The target was a bacterial DUF2442 domain-containing protein.

Target sequence: MIKLLECDYKIGGVIHLTFSNGTKGEFDLNAYLKAHEGPLLEKLKDEAFADRCFIDAGALCWPHGLELSAKRLFELVHHKQAA

Starting minibinder sequence: NELSREEYIRRRLERIQRQIEFLESEGYKVEVTTVTVPNDPAVIKAAEEAALRDAKKQATGPFYDPDLDSDNGIAKVVYQDKNGNVIIITIIIQ

Structure prediction before any mutation:
């Protein structure tokens, strides 16, 4: 089971991620928000809220309860562009 | 890391509760459906696919959160239906 160990929000909405398998990745939150919609995601359009992300139980989390799983994020960051 | 499967489930259920509270504070009516399934990959996949099909048929617009990662004991689908209600389908994997 892959887990997230650390996250580091960088100004501009790129979140640096460390995975339990030793790899790292960069999650482009703004690109994610352009591709998905919803009231839980809408809150993240405010960078002052979006930068409050944290890791809990291996997932990327925000204070209002939104979570993104390590498996989804691993696939997104390691498949972000055509090779 | 020494979190048990039960602790992973508990933390995710607490997080789902925070989502409900947030959505209600934003004026949404939230409906939660909970299904418990055995920890069998075929059963889990079938339940996830059924939830995803329901969401795709009932959701209005792009309000759709398809994070179906069940490895941490819970799969979840969130969408808004035609009445403006937020539907949370929670699949607990025993």
């Amino acid at each position: 089971m892959i887990k997230l160990l650390e996250c580091d929000y960088k100004i501009g909405g790129v979140i640096h991620l460390t995975f339990s398998n030793g790899t790292k990745g960069e999650f482009d939150l703004n690109a994610y928000l352009k591709a998905h919609e919803g009231p839980l995601l809408e809150k993240l359009k405010d960078e002052a809220f979006a930068d409050r992300c944290f890791i809990d139980a291996g997932a990327l989390c925000w204070p209002h309860g939104l979570e993104l799983s390590a498996k989804r994020l691993f696939e997104l960051v390691h498949h972000k562009q055509a090779a | 890391n020494e979190l048990s499967r039960e602790e992973y489930i508990r933390r995710r259920l607490e997080r789902i509760q925070r989502q409900i509270e947030f959505l209600e504070s934003e004026g949404y009516k939230v409906e939660v459906t909970t299904v418990t399934v055995p920890n069998d990959p075929a059963v889990i996949k079938a339940a996830e696919e059924a939830a995803l099909r329901d969401a795709k048929k009932q959701a209005t617009g792009p309000f759709y959160d398809p994070d179906l990662d069940s490895d941490n004991g819970i799969a979840k689908v969130v969408y808004q239906d035609k009445n403006g209600n937020v539907i949370i389908i929670t699949i607990i994997i025993q």

All structures and binding outcomes here were computed predictions, and none was checked by experiment.

## Mutant 1

R12K+Q19A+D67E+N72D was made in the starting binder. R12 had packed against and formed a salt bridge with target E67, while Q19 had touched target L40 and hydrogen-bonded to the backbone at H64 and G65. Binder D67 and N72 had only grazed the target.

Per the model, these mutations probably left affinity about the same, so the starting design remained the parent sequence. K12 kept the salt bridge, A19 kept its packing without the hydrogen bonds, and D72 settled against target M1. Small losses and gains may have cancelled.

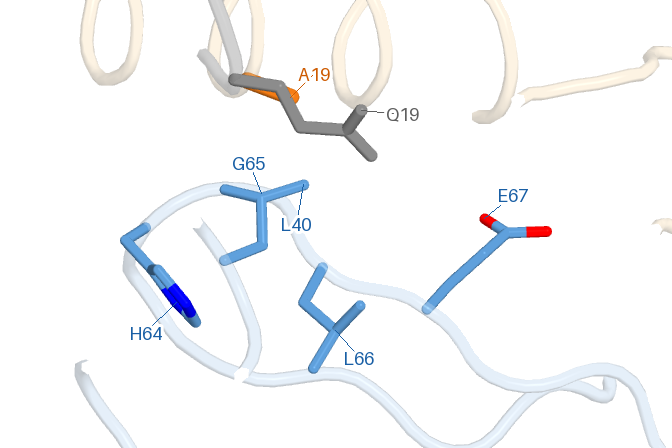
Binder Q19A, with the old side chain in gray, the new one in orange, and target L40, H64 and G65 among the residues in blue. Only one of the repeated predictions is pictured each time, with dashes for its possible hydrogen bonds; the description keeps to bonds found in a majority of the models.

## Mutant 2

In R15Y+K45A+L68F+A75G, only R15, on the binder's first helix, had held steady contacts: salt bridges to target D56 and E67, and packing against C61 and E67.

For this set, the model expected binding to rise, and it became the parent sequence. Y15 hydrogen-bonded to target D56 and lay across D56, C61, G65 and E67. F68 brushed target K71, while A45 and G75 made no lasting contact. An aromatic ring covering this patch was a plausible source of the gain, though this mutant did not isolate it.

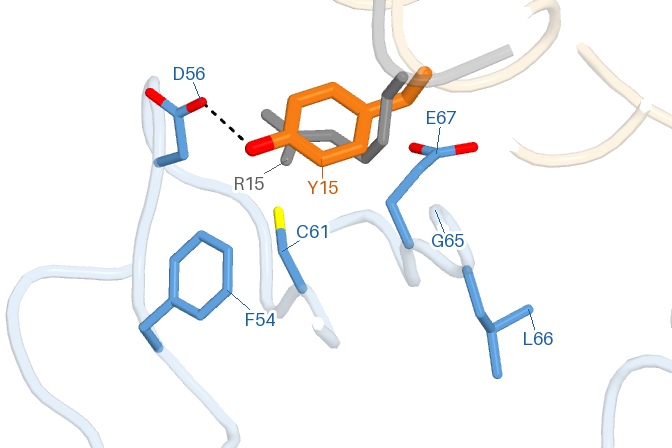
Binder R15Y beside target D56, C61, G65 and E67.

## Mutant 3

Q19A+D67H altered the binder's first helix and second strand. Q19 had contacted target L40, G65 and L66. D67, though near the like charge of target E67, had hydrogen-bonded to target S69 and its backbone and leaned on R72.

Carrying both mutations, the binder formed a weaker predicted interaction than the parent sequence did. H67 rested against target E67, L68 and S69 without hydrogen bonds, and A19 lost the bond to target G65. Since Q19A had been tolerated in mutant 1, D67H was the likelier cause.

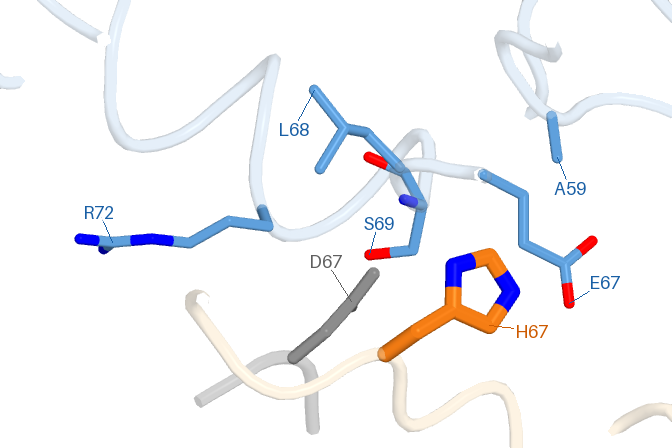
Binder D67H near target E67, L68, S69 and R72.

## Mutant 4

F68Y added a hydroxyl to a ring on the binder's second strand that had only skimmed target K71.

The computed result was weaker binding. Y68 had no stable partner, and binder D65 lost its hydrogen bond to target Y32 and its packing against Y32 and H36. The cost may have been indirect, through the seating of the strand, but the contacts did not reveal how a hydroxyl would cause that.

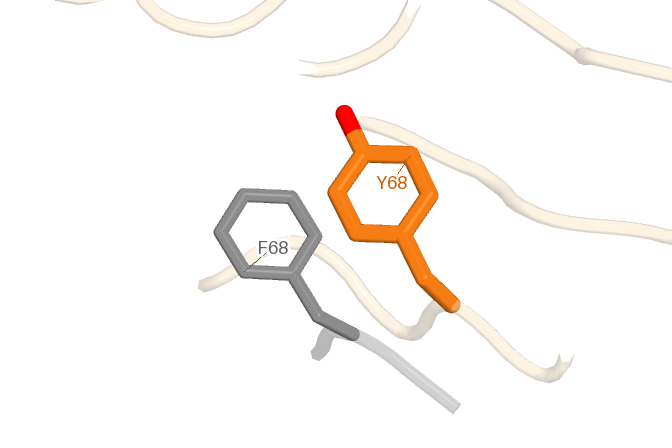
Binder F68Y, with no target residue close enough to draw.

## Mutant 5

Q19Y+P62V+D67N+S70E replaced binder Q19 and D67, which had hydrogen-bonded to target G65 and S69, respectively. In the binder's loops, P62 had rested on target E37 and S70 had grazed target K71.

Modeling suggested that the binder lost a great deal of affinity. Y19 still packed against target L40 and G65 but made no hydrogen bond. V62 and N67 barely reached the target, and E70 had no steady contact. The missing hydrogen bonds probably mattered, although no single mutation could be blamed.

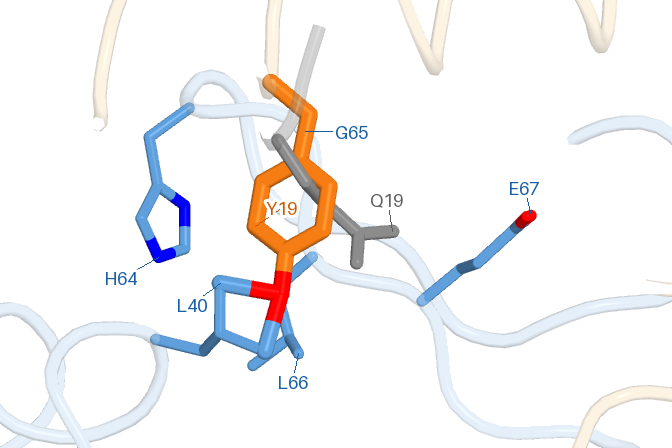
Binder Q19Y among target L40, H64, G65 and L66.

## Mutant 6

P66I+K76E changed the binder's second and third strands. P66 had made only glancing contact with target R72, and K76 had formed a salt bridge with target E67.

Relative to the parent sequence, this mutant was predicted to bind better, and both mutations were carried forward. The I66 backbone hydrogen-bonded to target R72. E76 made no steady contact, and binder R11 now paired with target E67. Removing proline may have freed the strand's backbone, and removing lysine may have left the acid available to R11, but the two effects were not separated.

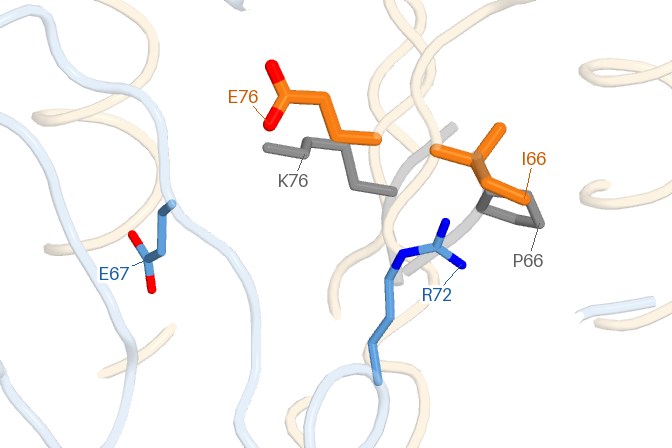
Binder P66I+K76E with target E67 and R72.

## Mutant 7

Y15R restored the starting residue in the binder's first helix. Y15 had hydrogen-bonded to target D56 and covered D56, C61 and G65.

Per the model, Y15R probably lowered affinity sharply. R15 formed salt bridges with target D56 and E67 but did not pack against D56, and binder R11 lost its bridge to E67. This single mutation supported a role for tyrosine in mutant 2. The ring seemed to suit the patch better than another arginine competing for the same acids.

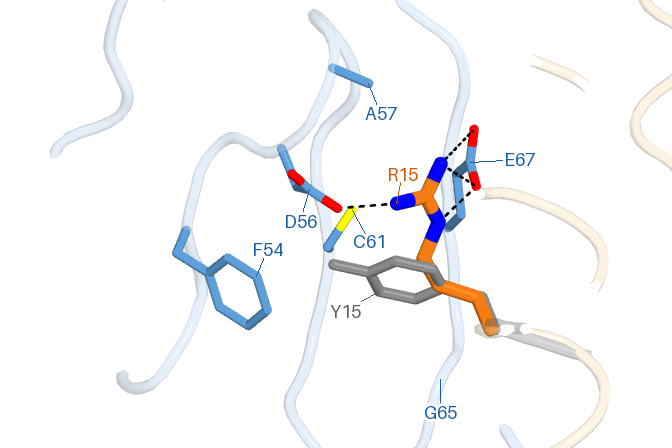
Binder Y15R against target D56, C61, G65 and E67.

## Mutant 8

D67Y+D69E+N72L+V86M was tried next. Binder D67 had hydrogen-bonded to target S69, and D69 had packed against that same serine. N72 had touched target M1, and V86 target P39.

For this combination, the model expected binding to fall steeply. The binder shifted on the target, with Y67 keeping only a backbone hydrogen bond to S69. Binder E69 made marginal contacts and L72 no steady ones, while M86 stayed on target P39. Larger side chains probably fitted poorly where the short aspartates had sat.

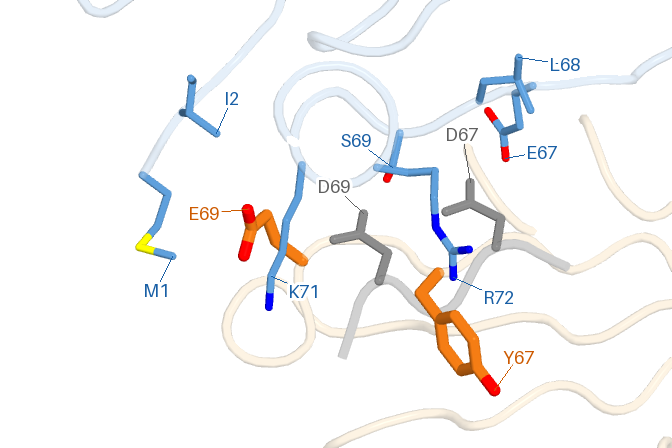
Binder D67Y+D69E near target M1, I2, L68, S69 and K71.

## Mutant 9

F63S+D65F+D67E+G75Q centered on the binder's second strand and the loop before it. F63 had lain along target A35, H36 and E37. D65 had hydrogen-bonded to target Y32 and touched L41, D67 had bonded to target S69, and G75 had lacked a steady partner.

With these mutations, the modeled interaction was weaker than that of the parent sequence. The new glutamate preserved the S69 hydrogen bonds, but S63 touched only target E37, and F65 moved to target L66 and L68. Binder I66 also lost its bond to target R72. The cost therefore seemed to lie mostly outside position 67.

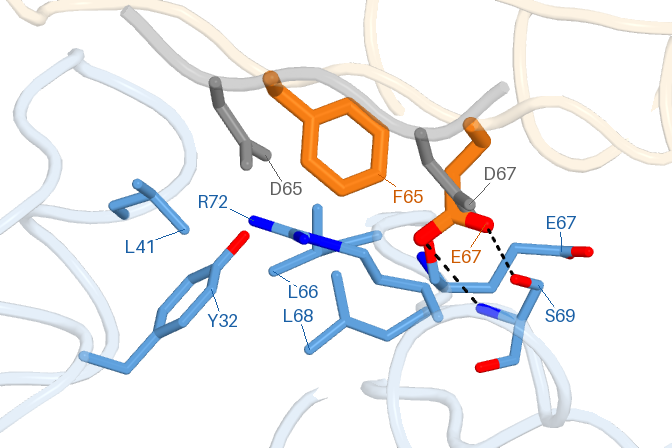
Binder D67E+D65F with target Y32, L41, L66, L68 and S69.

## Mutant 10

Y64L+I66V put smaller side chains on the binder's second strand. Y64 had brushed target H36 and E37, and the I66 backbone had hydrogen-bonded to target R72.

Weaker binding was computed for the pair. V66 kept the backbone bond and L64 reached target P39, but binder F63 came away from target H36 and E37, and binder D65 from target L41. Loosening these neighbors may have outweighed the new contact.

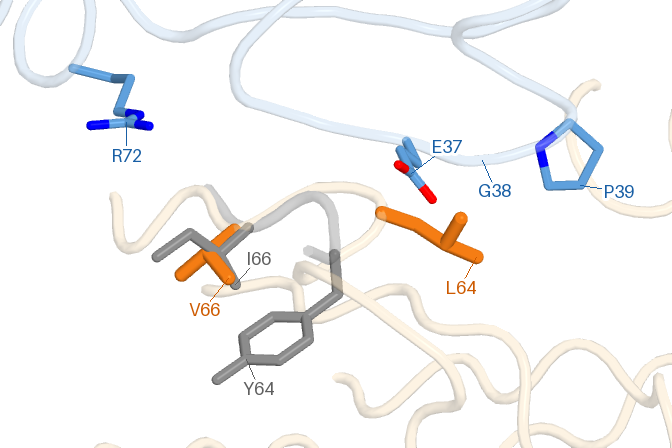
Binder Y64L+I66V beside target E37, G38, P39 and R72.

## Mutant 11

Q19F+F22Y+F63K+D71L affected the binder's first helix and loops. Q19 had hydrogen-bonded to the target backbone at H64 and G65, and F22 had nestled against target L40, K43 and H64. F63 had covered target A35 to E37, and D71 had formed a salt bridge with target K71.

Modeling suggested a large loss of affinity. The binder could not be placed reliably, so no new contacts could be read. Crowding around target L40 was one possible cause among several.

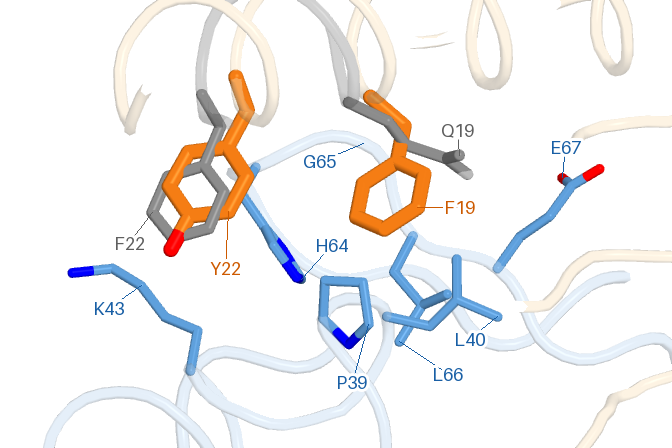
Binder Q19F+F22Y with target L40, K43, H64 and G65.

## Mutant 12

F22L+D65V removed the binder ring that had sat against target L40, K43 and H64, along with the aspartate that had hydrogen-bonded to target Y32 and touched L41.

Relative to the parent sequence, the mutant was predicted to bind far worse, and no dependable binding geometry emerged. Leucine may have filled the ring's space poorly, and a valine side chain cannot hydrogen-bond. Either could have contributed.

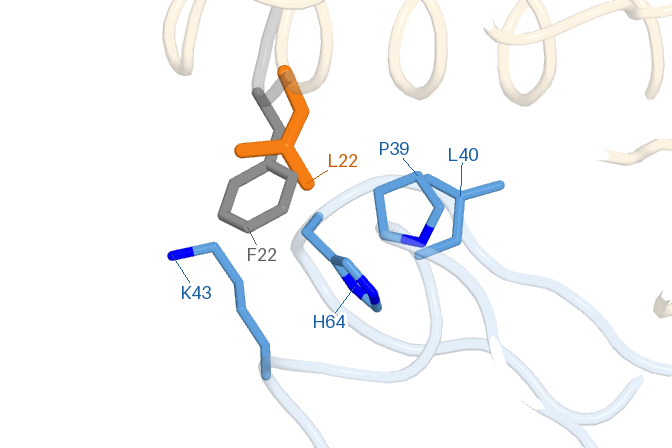
Binder F22L with target P39, L40, K43 and H64.

## Mutant 13

D67Y was made on its own. Binder D67 had packed against target L68 and S69 and hydrogen-bonded to both the side chain and backbone of S69.

Per the model, D67Y probably reduced affinity. Y67 retained the packing without the hydrogen bonds, and binder R11 lost contact with target A57 and its salt bridge to E67. Extra bulk apparently could not stand in for a small hydrogen-bond acceptor facing the serine.

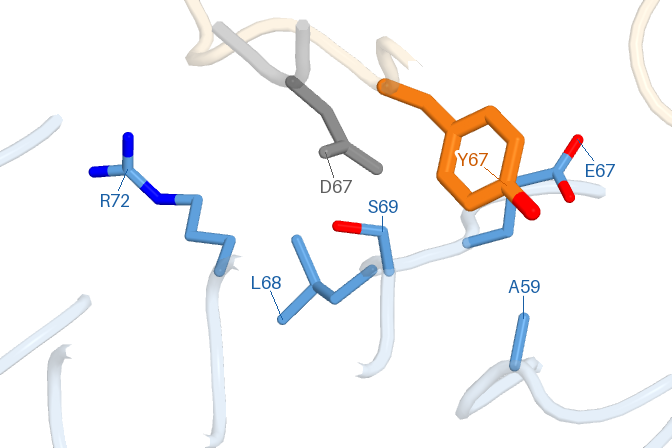
Binder D67Y next to target E67, L68, S69 and R72.

## Mutant 14

D67L exchanged the same binder aspartate, the hydrogen-bonding partner of target S69, for a nonpolar residue of similar shape.

For D67L, the model expected binding to fall. L67 scarcely reached target S69, the binder shifted, and binder Q19 lost its backbone bond to target H64. Taken with D67Y, this suggested that the carboxylate's hydrogen bonds helped seat the strand, and that shape alone was insufficient.

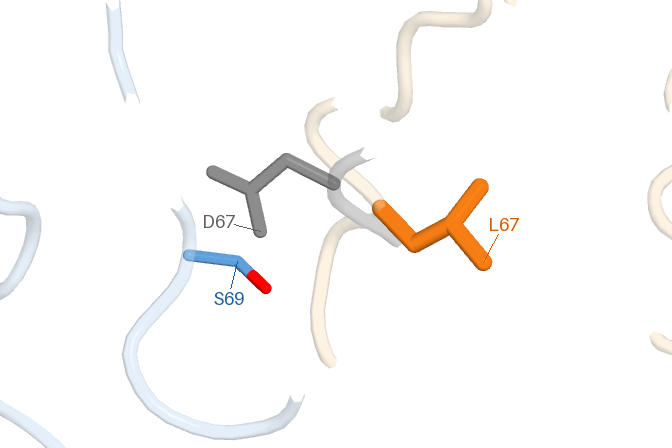
Binder D67L near target S69, with the old binder laid onto the new pose.

## Mutant 15

Y8R placed a positive charge early in the binder's first helix, where Y8 had packed against target A57.

Carrying Y8R, the binder formed a stronger predicted interaction, and this mutant became the parent sequence. R8 itself had no steady target contact. However, binder R11 gained packing against target D56 and a hydrogen bond to its backbone, and Y15 gained packing against target E67. The benefit seemed indirect, perhaps because removing the ring let the helix settle or because the charge complemented the acidic patch at a distance.

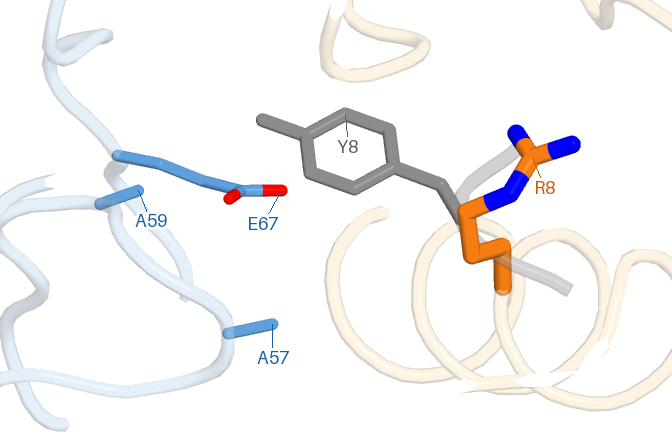
Binder Y8R with target A57, A59 and E67.

## Mutant 16

Y15R+F63V replaced two binder aromatics. Y15 had hydrogen-bonded to target D56 and spanned D56, C61, G65 and E67, while F63 had rested on target E37, G38 and P39.

The calculation gave much weaker binding. V63 had no stable contact. R15 bridged target D56 and E67, while binder R11 lost its E67 bridge and its packing and backbone bond at D56. The resemblance to mutant 7 suggested that the arginines competed again, though F63V may have added to the loss.

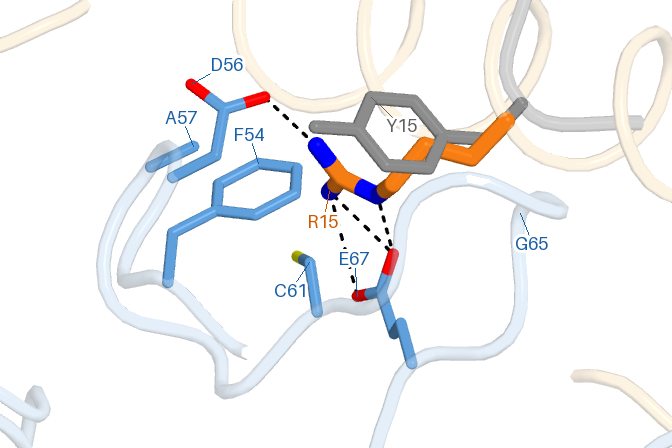
Binder Y15R among target D56, A57, C61, G65 and E67.

## Mutant 17

R11Y changed a first-helix binder residue that had formed salt bridges with target D56 and E67, hydrogen-bonded to the D56 backbone and packed against D56 and A57.

Modeling suggested that, upon R11Y, the binder lost much of its affinity. Y11 only grazed target D56. The arginine-to-tyrosine exchange favored at position 15 thus did not transfer one helical turn away, probably because position 11 supplied the reach and charge to pair with both acids.

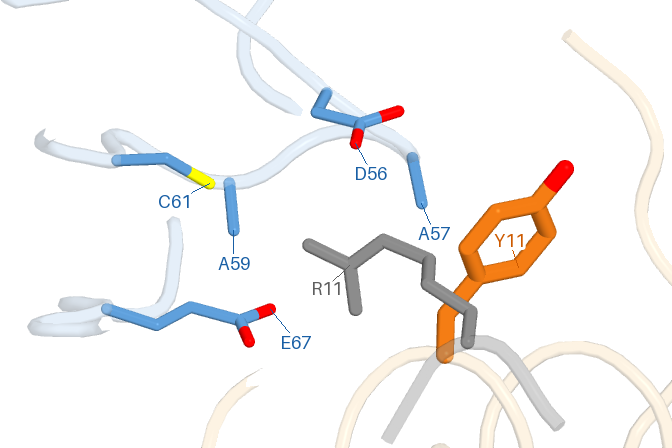
Binder R11Y beside target D56, A57 and E67.

## Mutant 18

Y15N put a short polar side chain in place of the binder ring that had covered target D56, C61, G65 and E67 and hydrogen-bonded to D56.

Relative to the parent sequence, Y15N was predicted to bind far worse. N15 touched target G65 and hydrogen-bonded to E67 but no longer reached D56 or C61, and binder R11 again lost its E67 bridge. Because a neutral residue also did this, charge competition could not be the whole explanation at position 15. The ring's shape and reach probably mattered in their own right.

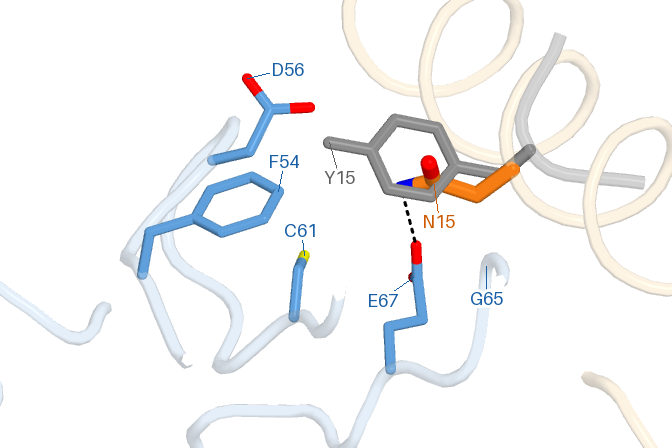
Binder Y15N near target D56, C61, G65 and E67.

## Mutant 19

F22Q introduced a polar amide into the binder's first helix, where F22 had packed against target L40, K43 and H64.

Per the model, F22Q probably cut affinity severely, and the binder's position on the target became uncertain. Mutants 11 and 12 had behaved similarly, but here the change at F22 stood alone. The phenyl ring likely served as a hydrophobic anchor that glutamine could not provide.

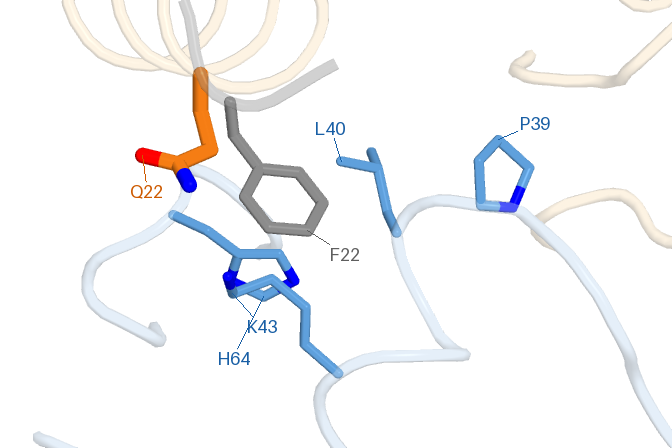
Binder F22Q with target P39, L40, K43 and H64.

## Final design and target preferences

The best design was mutant 15, which carried Y8R+R15Y+K45A+P66I+L68F+A75G+K76E. It was predicted to bind far better than the start, with a confidently modeled interface.

Final sequence: NELSREERIRRRLEYIQRQIEFLESEGYKVEVTTVTVPNDPAVIAAAEEAALRDAKKQATGPFYDIDFDSDNGIGEVVYQDKNGNVIIITIIIQ

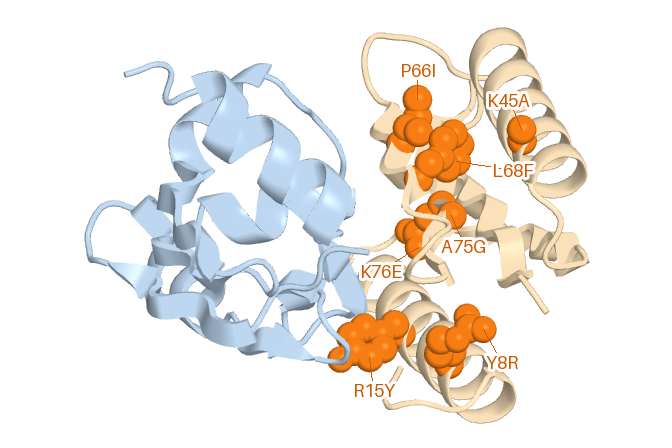
The whole final complex, with the target in pale blue, the binder in pale orange and side chains that differ from the start as orange spheres.

The predictions favored a binder helix that met the target's acidic D56 and E67 with both charge and an aromatic surface. Arginine at position 11 supplied the salt bridges, while tyrosine at 15 covered target C61 and G65 and hydrogen-bonded to D56. Farther along, they favored phenylalanine at 22 against target L40, K43 and H64. Binder Q19 bonded to the neighboring target backbone, though it was never mutated alone. At position 8, arginine was preferred to tyrosine despite making no steady contact.

On the binder's second strand, the predictions favored aspartate at 67, hydrogen-bonded to target S69, and phenylalanine over tyrosine at 68. P66I+K76E was supported only as a pair. Binder F63 packed along target E37 to P39, and every mutant that changed it or D65 fared worse, always alongside other mutations.

The changes to avoid, according to the model, were trading the charge at binder position 11 for tyrosine, replacing the ring at 15 with arginine or asparagine, making 22 polar, and putting an aromatic or nonpolar side chain at 67.